Designing an antibody against a GYD domain protein

The target is a GYD domain-containing protein from candidate phyla bacteria: MIFVSTLEIIPGNTDKALELVKKVVPPEDIKILHFLQMFGKPDFYLIFEAPNEEKAMDFILEFSPFLESSTQLGVPVEEL

The starting antibody Fv, with heavy chain (HC) and light chain (LC) each numbered sequentially: VH: QVQLQQSGPELVRPGASVKMSCKASGYGSSHFVMHWVKQRPGQALEWIGMIISLSDFDTLNQKFRGKATLNVDKSSNTAYMQLSSLTSEDSAVYYCARQLNSKLYWGQGTTLTVSS VL: DIQMTQSPASLSASVGETVTITCRASENIGKYLTWYQQKQGKSPQLLVYNANNLAEGVPSRFSGSGSGTQFSLKINSLQPEDFGGYFCQHDYSIPWTFGGGTKLEVK

Co-folded model of the target and the binder:
């Protein structure tokens, strides 16, 4: 399953948020497809594969100290 | 349903070290963000620091640098805090708290008494 | 560090009364304020997160409000189980800091 997350730095946490983003290592059941720092908002887009919503949430919640996230399920348009 | 089980009370001498544990169990316990908080009577609670199990990321309140060390054992879903060079000022209840987005869920606390 | 100034430090009230506890932040923390209840000898229990979101299982007589630097916790129609300690916390930036607490006692 493909998930799309927006990440927004909680104001006052820029240095720690950047440190965390650079240090992230996905678990074996998570495959990062794209991790983009944006020129503008949101601060990051994170596109990844996970087996299910529970695993996707577990991964994304580890950003929560310094970033707010919004995560949505995606399906490739060519598979419709 | 997140549950945290902290290690039992500790009675130690000044100058010693102590290592406390906080075991996460229940839904989503294999990946966690764990905070540690100190509570002394008559004082505001103090944030000690936090550790992220997945990235092995930790950070401390500057006040606790050199005092506290945070670690994780992913295989047992357990966070650890070590306090070194203990003094009477370290006598307190210490909480672990698991973060899920903007919410903290607290363990039962570990009482540390530093006495000669 | 952001300082949290909580008031009052203690409060006496009767069952059925409505009470308000306040926290002020030394700088703008947006919505990043949390309220806890702590009974004597017990761990903190989440009441409100992100200033105004009631935690699951918390009675609707509790409400949080505010943003920026001024925040309030309101308890409508006090029940016997509501007496105890209350404190605020910001999670805007590290270090996280806590208000000094409010002891709510039965009159």
């Amino acid at each position: 399953m493909i998930f799309v997350s927006t990440l927004e730095i909680i104001p006052g946490n820029t240095d720690k948020a950047l440190e965390l983003v650079k240090k992230v290592v996905p678990p074996e059941d998570i495959k990062i497809l794209h991790f983009l720092q944006m020129f503008g908002k949101p601060d990051f887009y994170l596109i990844f594969e996970a087996p299910n919503e529970e695993k996707a949430m577990d991964f994304i919640l580890e950003f929560s100290p310094f970033l707010e996230s919004s995560t949505q399920l995606g399906v490739p348009v060519e598979e419709l | 349903q997140v549950q945290l089980q902290q290690s039992g009370p500790e009675l130690v001498r000044p100058g010693a070290s102590v290592k406390m544990s906080c075991k996460a169990s229940g839904y989503g316990s294999s990946h966690f963000v764990m905070h540690w908080v100190k509570q002394r009577p008559g004082q505001a609670l103090e944030w000690i620091g936090m550790i992220i199990s997945l990235s092995d990321f930790d950070t401390l309140n500057q006040k606790f640098r050199g005092k506290a060390t945070l670690n994780v054992d992913k295989s047992s879903n357990t966070a650890y805090m070590q306090l070194s060079s203990l003094t009477s000022e370290d006598s307190a209840v210490y909480y672990c708290a698991r973060q899920l987005n903007s919410k903290l869920y607290w363990g039962q606390g570990t009482t540390l008494t530093v006495s000669s | 560090d952001i300082q949290m100034t909580q008031s009052p430090a203690s409060l006496s009230a009767s069952v059925g009364e409505t009470v308000t506890i306040t926290c002020r932040a030394s700088e703008n923390i947006g919505k990043y304020l949390t309220w806890y209840q702590q009974k004597q000898g017990k761990s903190p229990q989440l009441l409100v997160y992100n200033a105004n979101n009631l935690a699951e299982g918390v009675p609707s007589r509790f409400s949080g409000s505010g943003s920026g630097t001024q925040f309030s916790l309101k308890i409508n129609s006090l029940q016997p189980e509501d007496f105890g300690g209350y404190f605020c916390q910001h999670d805007y930036s590290i270090p996280w800091t806590f208000g000094g607490g409010t002891k709510l006692e039965v009159k």

All structures and binding effects here come from computation, not measurement.

What does LC Y32M + I94S do to the starting design? Result: predicted affinity falls sharply. No reliable bound structure emerges. LC Y32 lay against target I10 and hydrogen-bonded to target E68, a bond methionine cannot replace, while serine offers less surface than LC I94 had against target K16.

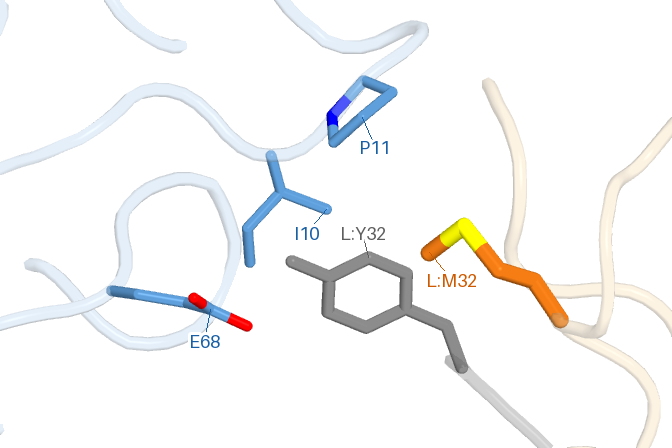
LC Y32M near target I10, P11 and E68, with the old side chain gray, the new one orange and the target blue. Dashes in these pictures mark polar contacts in a single prediction; the text counts only contacts that most of the models share.

How does HC V33A + F57I fare? Result: predicted binding is reduced. Alanine keeps target P65 but loses E62. Isoleucine still meets target E19 and L20 and adds K23, but misses F66, the phenylalanine's aromatic partner.

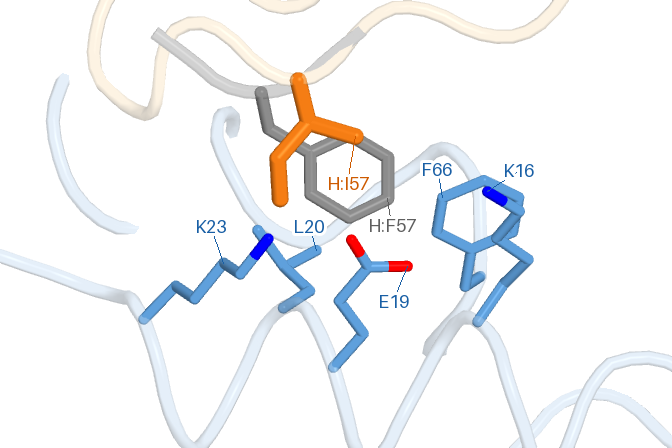
HC F57I with target E19, L20, K23 and F66.

What about HC T59E + LC Y32W? Result: the predicted effect is negative. Glutamate turns a hydrogen bond with target K16 into a salt bridge, but sits near the like-charged target E19. Tryptophan still covers target I10 and E68, without tyrosine's hydrogen bond.

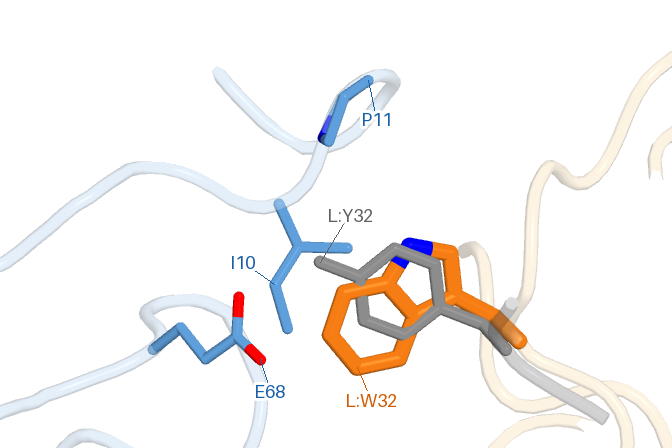
LC Y32W with target I10, P11 and E68.

What happens with HC H31K + LC I94D? Result: predicted binding is greatly reduced. The modelled complex is too uncertain to read. HC H31 rested on target P27 and D58, and LC I94 on target K16. Both new charges have opposite charges nearby, but apparently that is not enough.

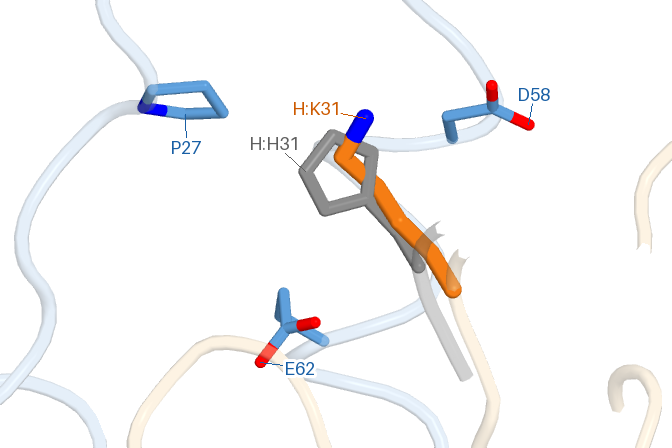
HC H31K with target P27, D58 and E62.

And HC V33A + LC S93Y? Result: predicted affinity falls steeply. There is no trustworthy binding geometry. LC S93 only grazed target G12 and N13. Alanine at HC 33 still allowed a complex earlier, so the bulky tyrosine may be crowding this target loop.

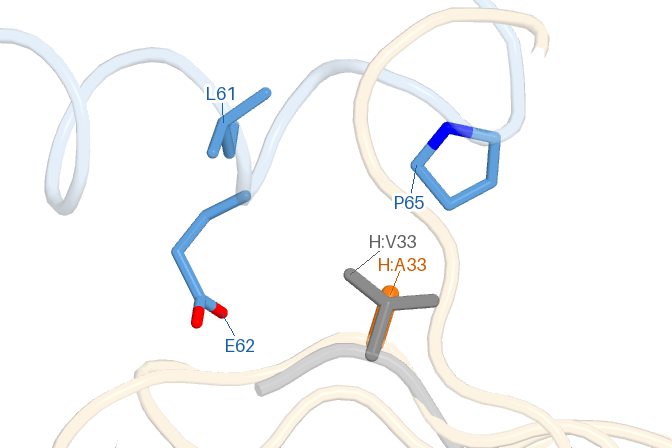
HC V33A with target L61, E62 and P65.

How does LC K31R + Y32Q compare? Result: the predicted effect is strongly negative. No clear placement is found. Both original residues engaged target E68. Arginine could in principle keep lysine's salt bridge, but glutamine lacks the ring that covered target I10.

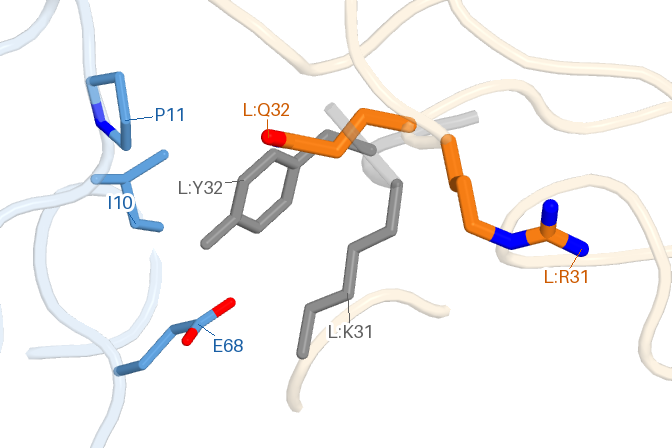
LC K31R + Y32Q with target I10, P11 and E68.

What comes of HC Y27H + N101D? Result: predicted binding is improved. This candidate becomes the running best. Histidine only brushes target E54, where tyrosine made firm contact, and aspartate sits against target L61 as asparagine did. Hydrogen bonds to target E62 and S64 disappear elsewhere, so the contacts do not explain the gain.

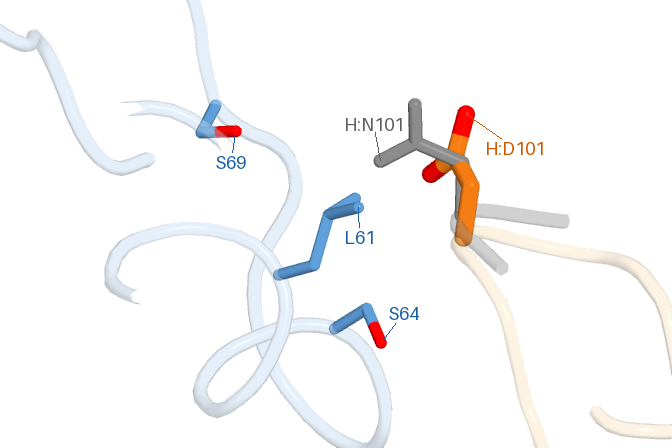
HC N101D with target L61, S64 and S69.

What does adding HC I52V + LC Y92R do? Result: predicted affinity rises. Both changes join the running best. Valine keeps target E62 and lets go of L20, while HC S55 and F57 reach target K23 and HC Q99 regains its hydrogen bond to the target S64 backbone. The smaller side chain may let its loop settle differently. Arginine preserves tyrosine's contacts with target P11 and N13, and may suit this acidic target.

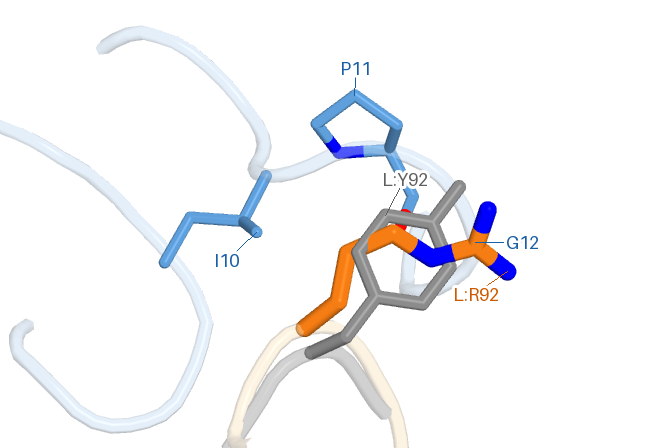
LC Y92R with target I10, P11 and G12.

What about HC D56T + D101T? Result: predicted binding is much reduced. HC 56 loses its faint contact with target K23, along with a complementary charge. At HC 101, the branched threonine only skims target L61 and S64, and nearby HC Q99 slips off target P65.

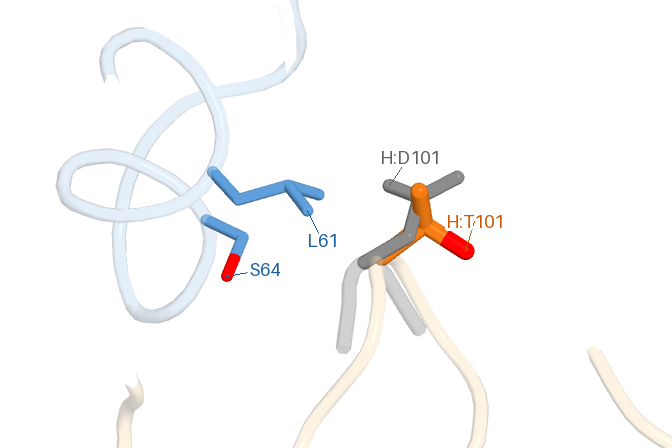
HC D101T with target L61 and S64.

How does LC Y32V + R92T perform? Result: predicted affinity drops a long way. The candidate has no dependable bound model. Both short side chains probably lack the reach of the originals, tyrosine to target I10 and E68 and arginine to target P11.

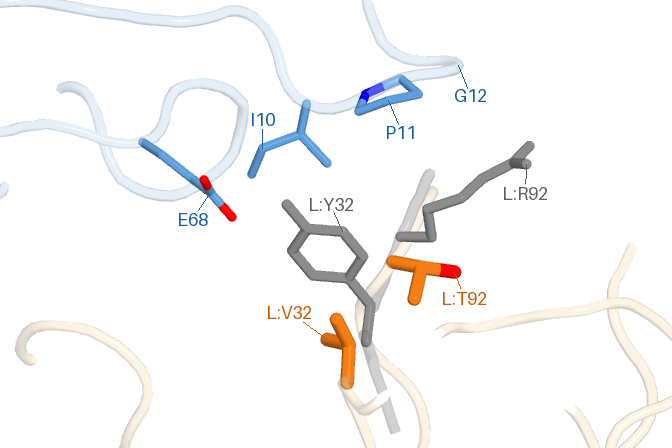
LC Y32V + R92T with target I10, P11, G12 and E68.

What follows from HC L54Q + F57I? Result: the predicted effect is strongly negative. Glutamine trades leucine's nonpolar contact with target P27 for contact with E62, and isoleucine again misses target F66. A new hydrogen bond from HC H31 to target E62 evidently does not compensate.

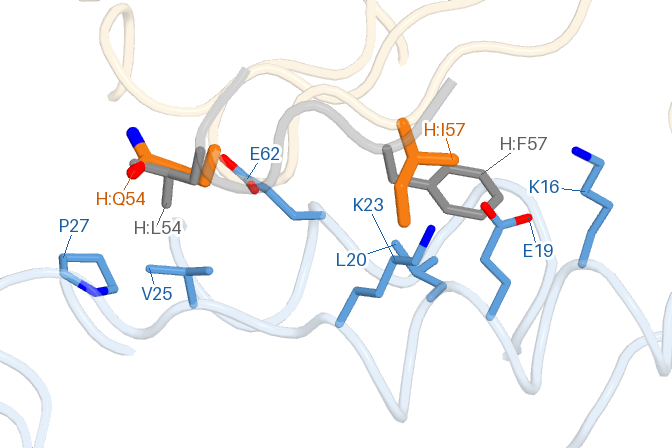
HC L54Q + F57I with target L20, K23, P27 and E62.

And HC H27R + LC Y32V? Result: predicted binding is severely reduced. The complex cannot be modelled with confidence. Arginine might seem suited to target E54 and D58, which histidine grazed, but its effect cannot be separated from losing the LC Y32 ring and hydroxyl.

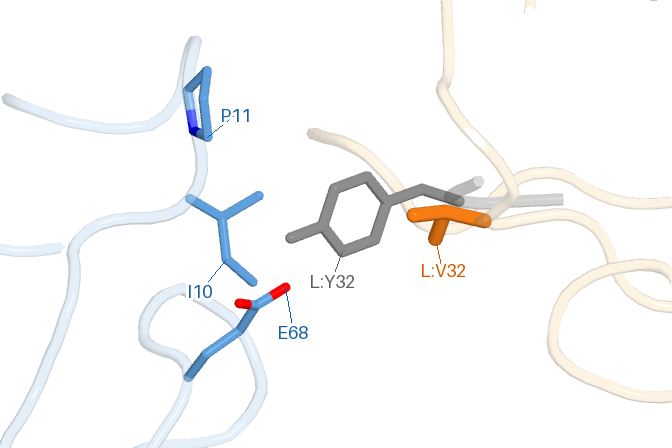
LC Y32V with target I10, P11 and E68.

What is the effect of HC S30K + LC R92Y? Result: predicted affinity falls. Neither residue at HC 30 holds a lasting target contact. The restored tyrosine meets target P11 and N13 as arginine did, though LC S93 loses target G12. This hints that arginine is preferable, but the lysine could also be responsible.

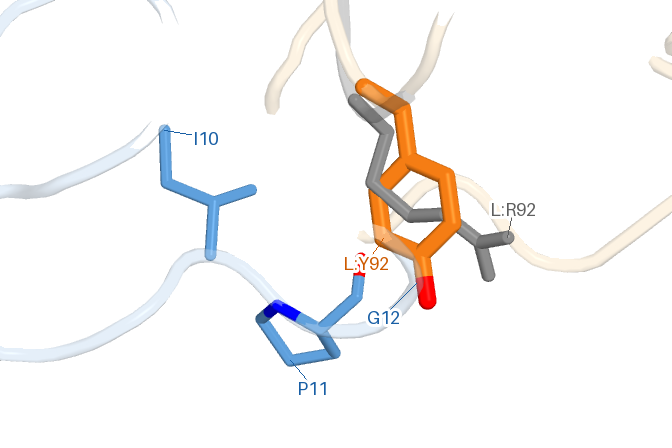
LC R92Y with target I10, P11 and G12.

What does HC H31S + LC D91R bring? Result: the predicted effect is positive. The running best takes on both changes. Serine gives up histidine's contact with target P27 and lightly touches target D58 and E62. Arginine just reaches target I10, S64 and E68, where aspartate had no stable contact. HC D101 loses target L61, so the gain may reflect better charge matching near target E68 more than tighter packing.

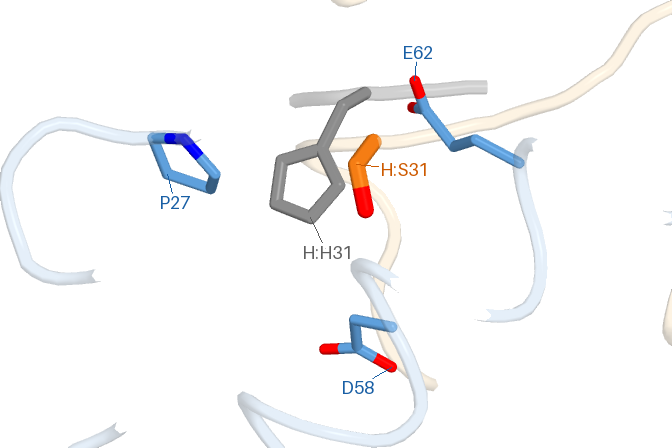
HC H31S with target P27, D58 and E62.

How about HC F57Q + Q99F? Result: predicted binding is heavily reduced. No convincing complex forms. HC 57 loses the ring that spanned target E19, L20, K23 and F66. At HC 99, a phenylalanine side chain cannot supply glutamine's hydrogen bond to the target S64 backbone.

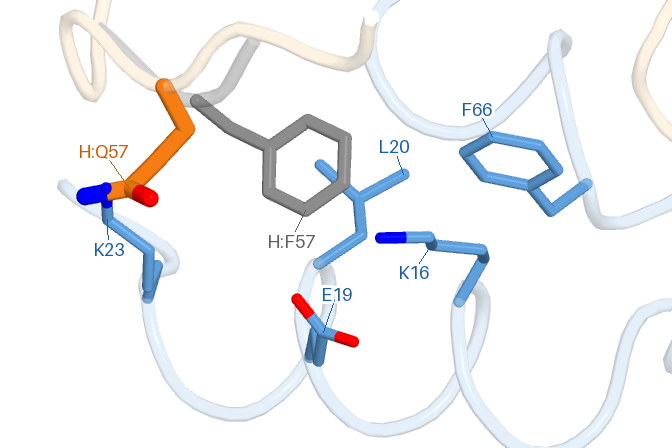
HC F57Q overlaid on the earlier design's pose, with target E19, L20, K23 and F66.

What happens with HC V33W + S53A? Result: predicted affinity falls markedly. Tryptophan keeps target E62 and P65, adds L20 and hydrogen-bonds to the E62 backbone. However, alanine loses serine's hydrogen bond to target E62, HC Q99 loses its bond to target S64, and LC I94 leaves target F66. The large ring may be displacing its neighbours.

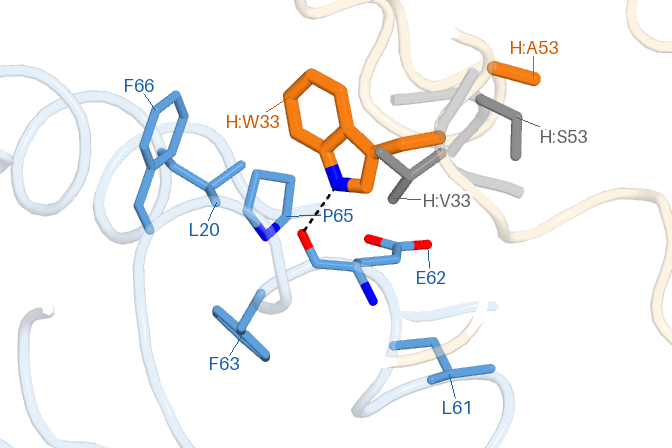
HC V33W + S53A with target L20, E62, P65 and F66.

The overall best design carries HC Y27H + H31S + I52V + N101D and LC D91R + Y92R. Its modelled interface is confident, and its predicted binding is greatly improved over the start: VH: QVQLQQSGPELVRPGASVKMSCKASGHGSSSFVMHWVKQRPGQALEWIGMIVSLSDFDTLNQKFRGKATLNVDKSSNTAYMQLSSLTSEDSAVYYCARQLDSKLYWGQGTTLTVSS VL: DIQMTQSPASLSASVGETVTITCRASENIGKYLTWYQQKQGKSPQLLVYNANNLAEGVPSRFSGSGSGTQFSLKINSLQPEDFGGYFCQHRRSIPWTFGGGTKLEVK

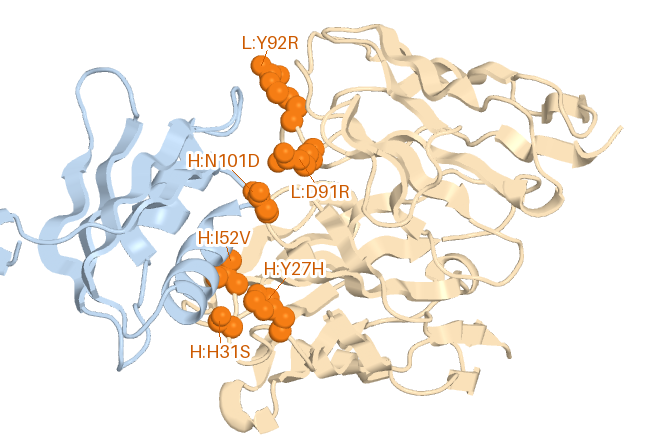
The final complex, with the target pale blue, the binder pale orange and side chains that differ from the start as orange spheres.

So what does this target want? Changes came in pairs, so single-position preferences are inferences. On the HC, the predictions favor an aromatic F57 across target E19, L20, K23 and F66, a compact V33 on target E62 and P65, and a nonpolar L54 at target P27. They also favor hydrogen-bonding side chains: HC S53 to target E62, HC T59 to target K16 and HC Q99 to the target S64 backbone.

On the LC, they favor Y32, with its ring on target I10 and hydroxyl at target E68, and a nonpolar I94 against target K16 and F66. Arginine appears welcome at LC 92, beside target P11, and at LC 91, near target E68.

The predictions argue against replacing LC Y32 or HC F57, shrinking or enlarging HC V33, and making LC 94 polar. They also discourage adding a charge simply because an opposite one lies nearby, especially if packing or a hydrogen bond is given up with it.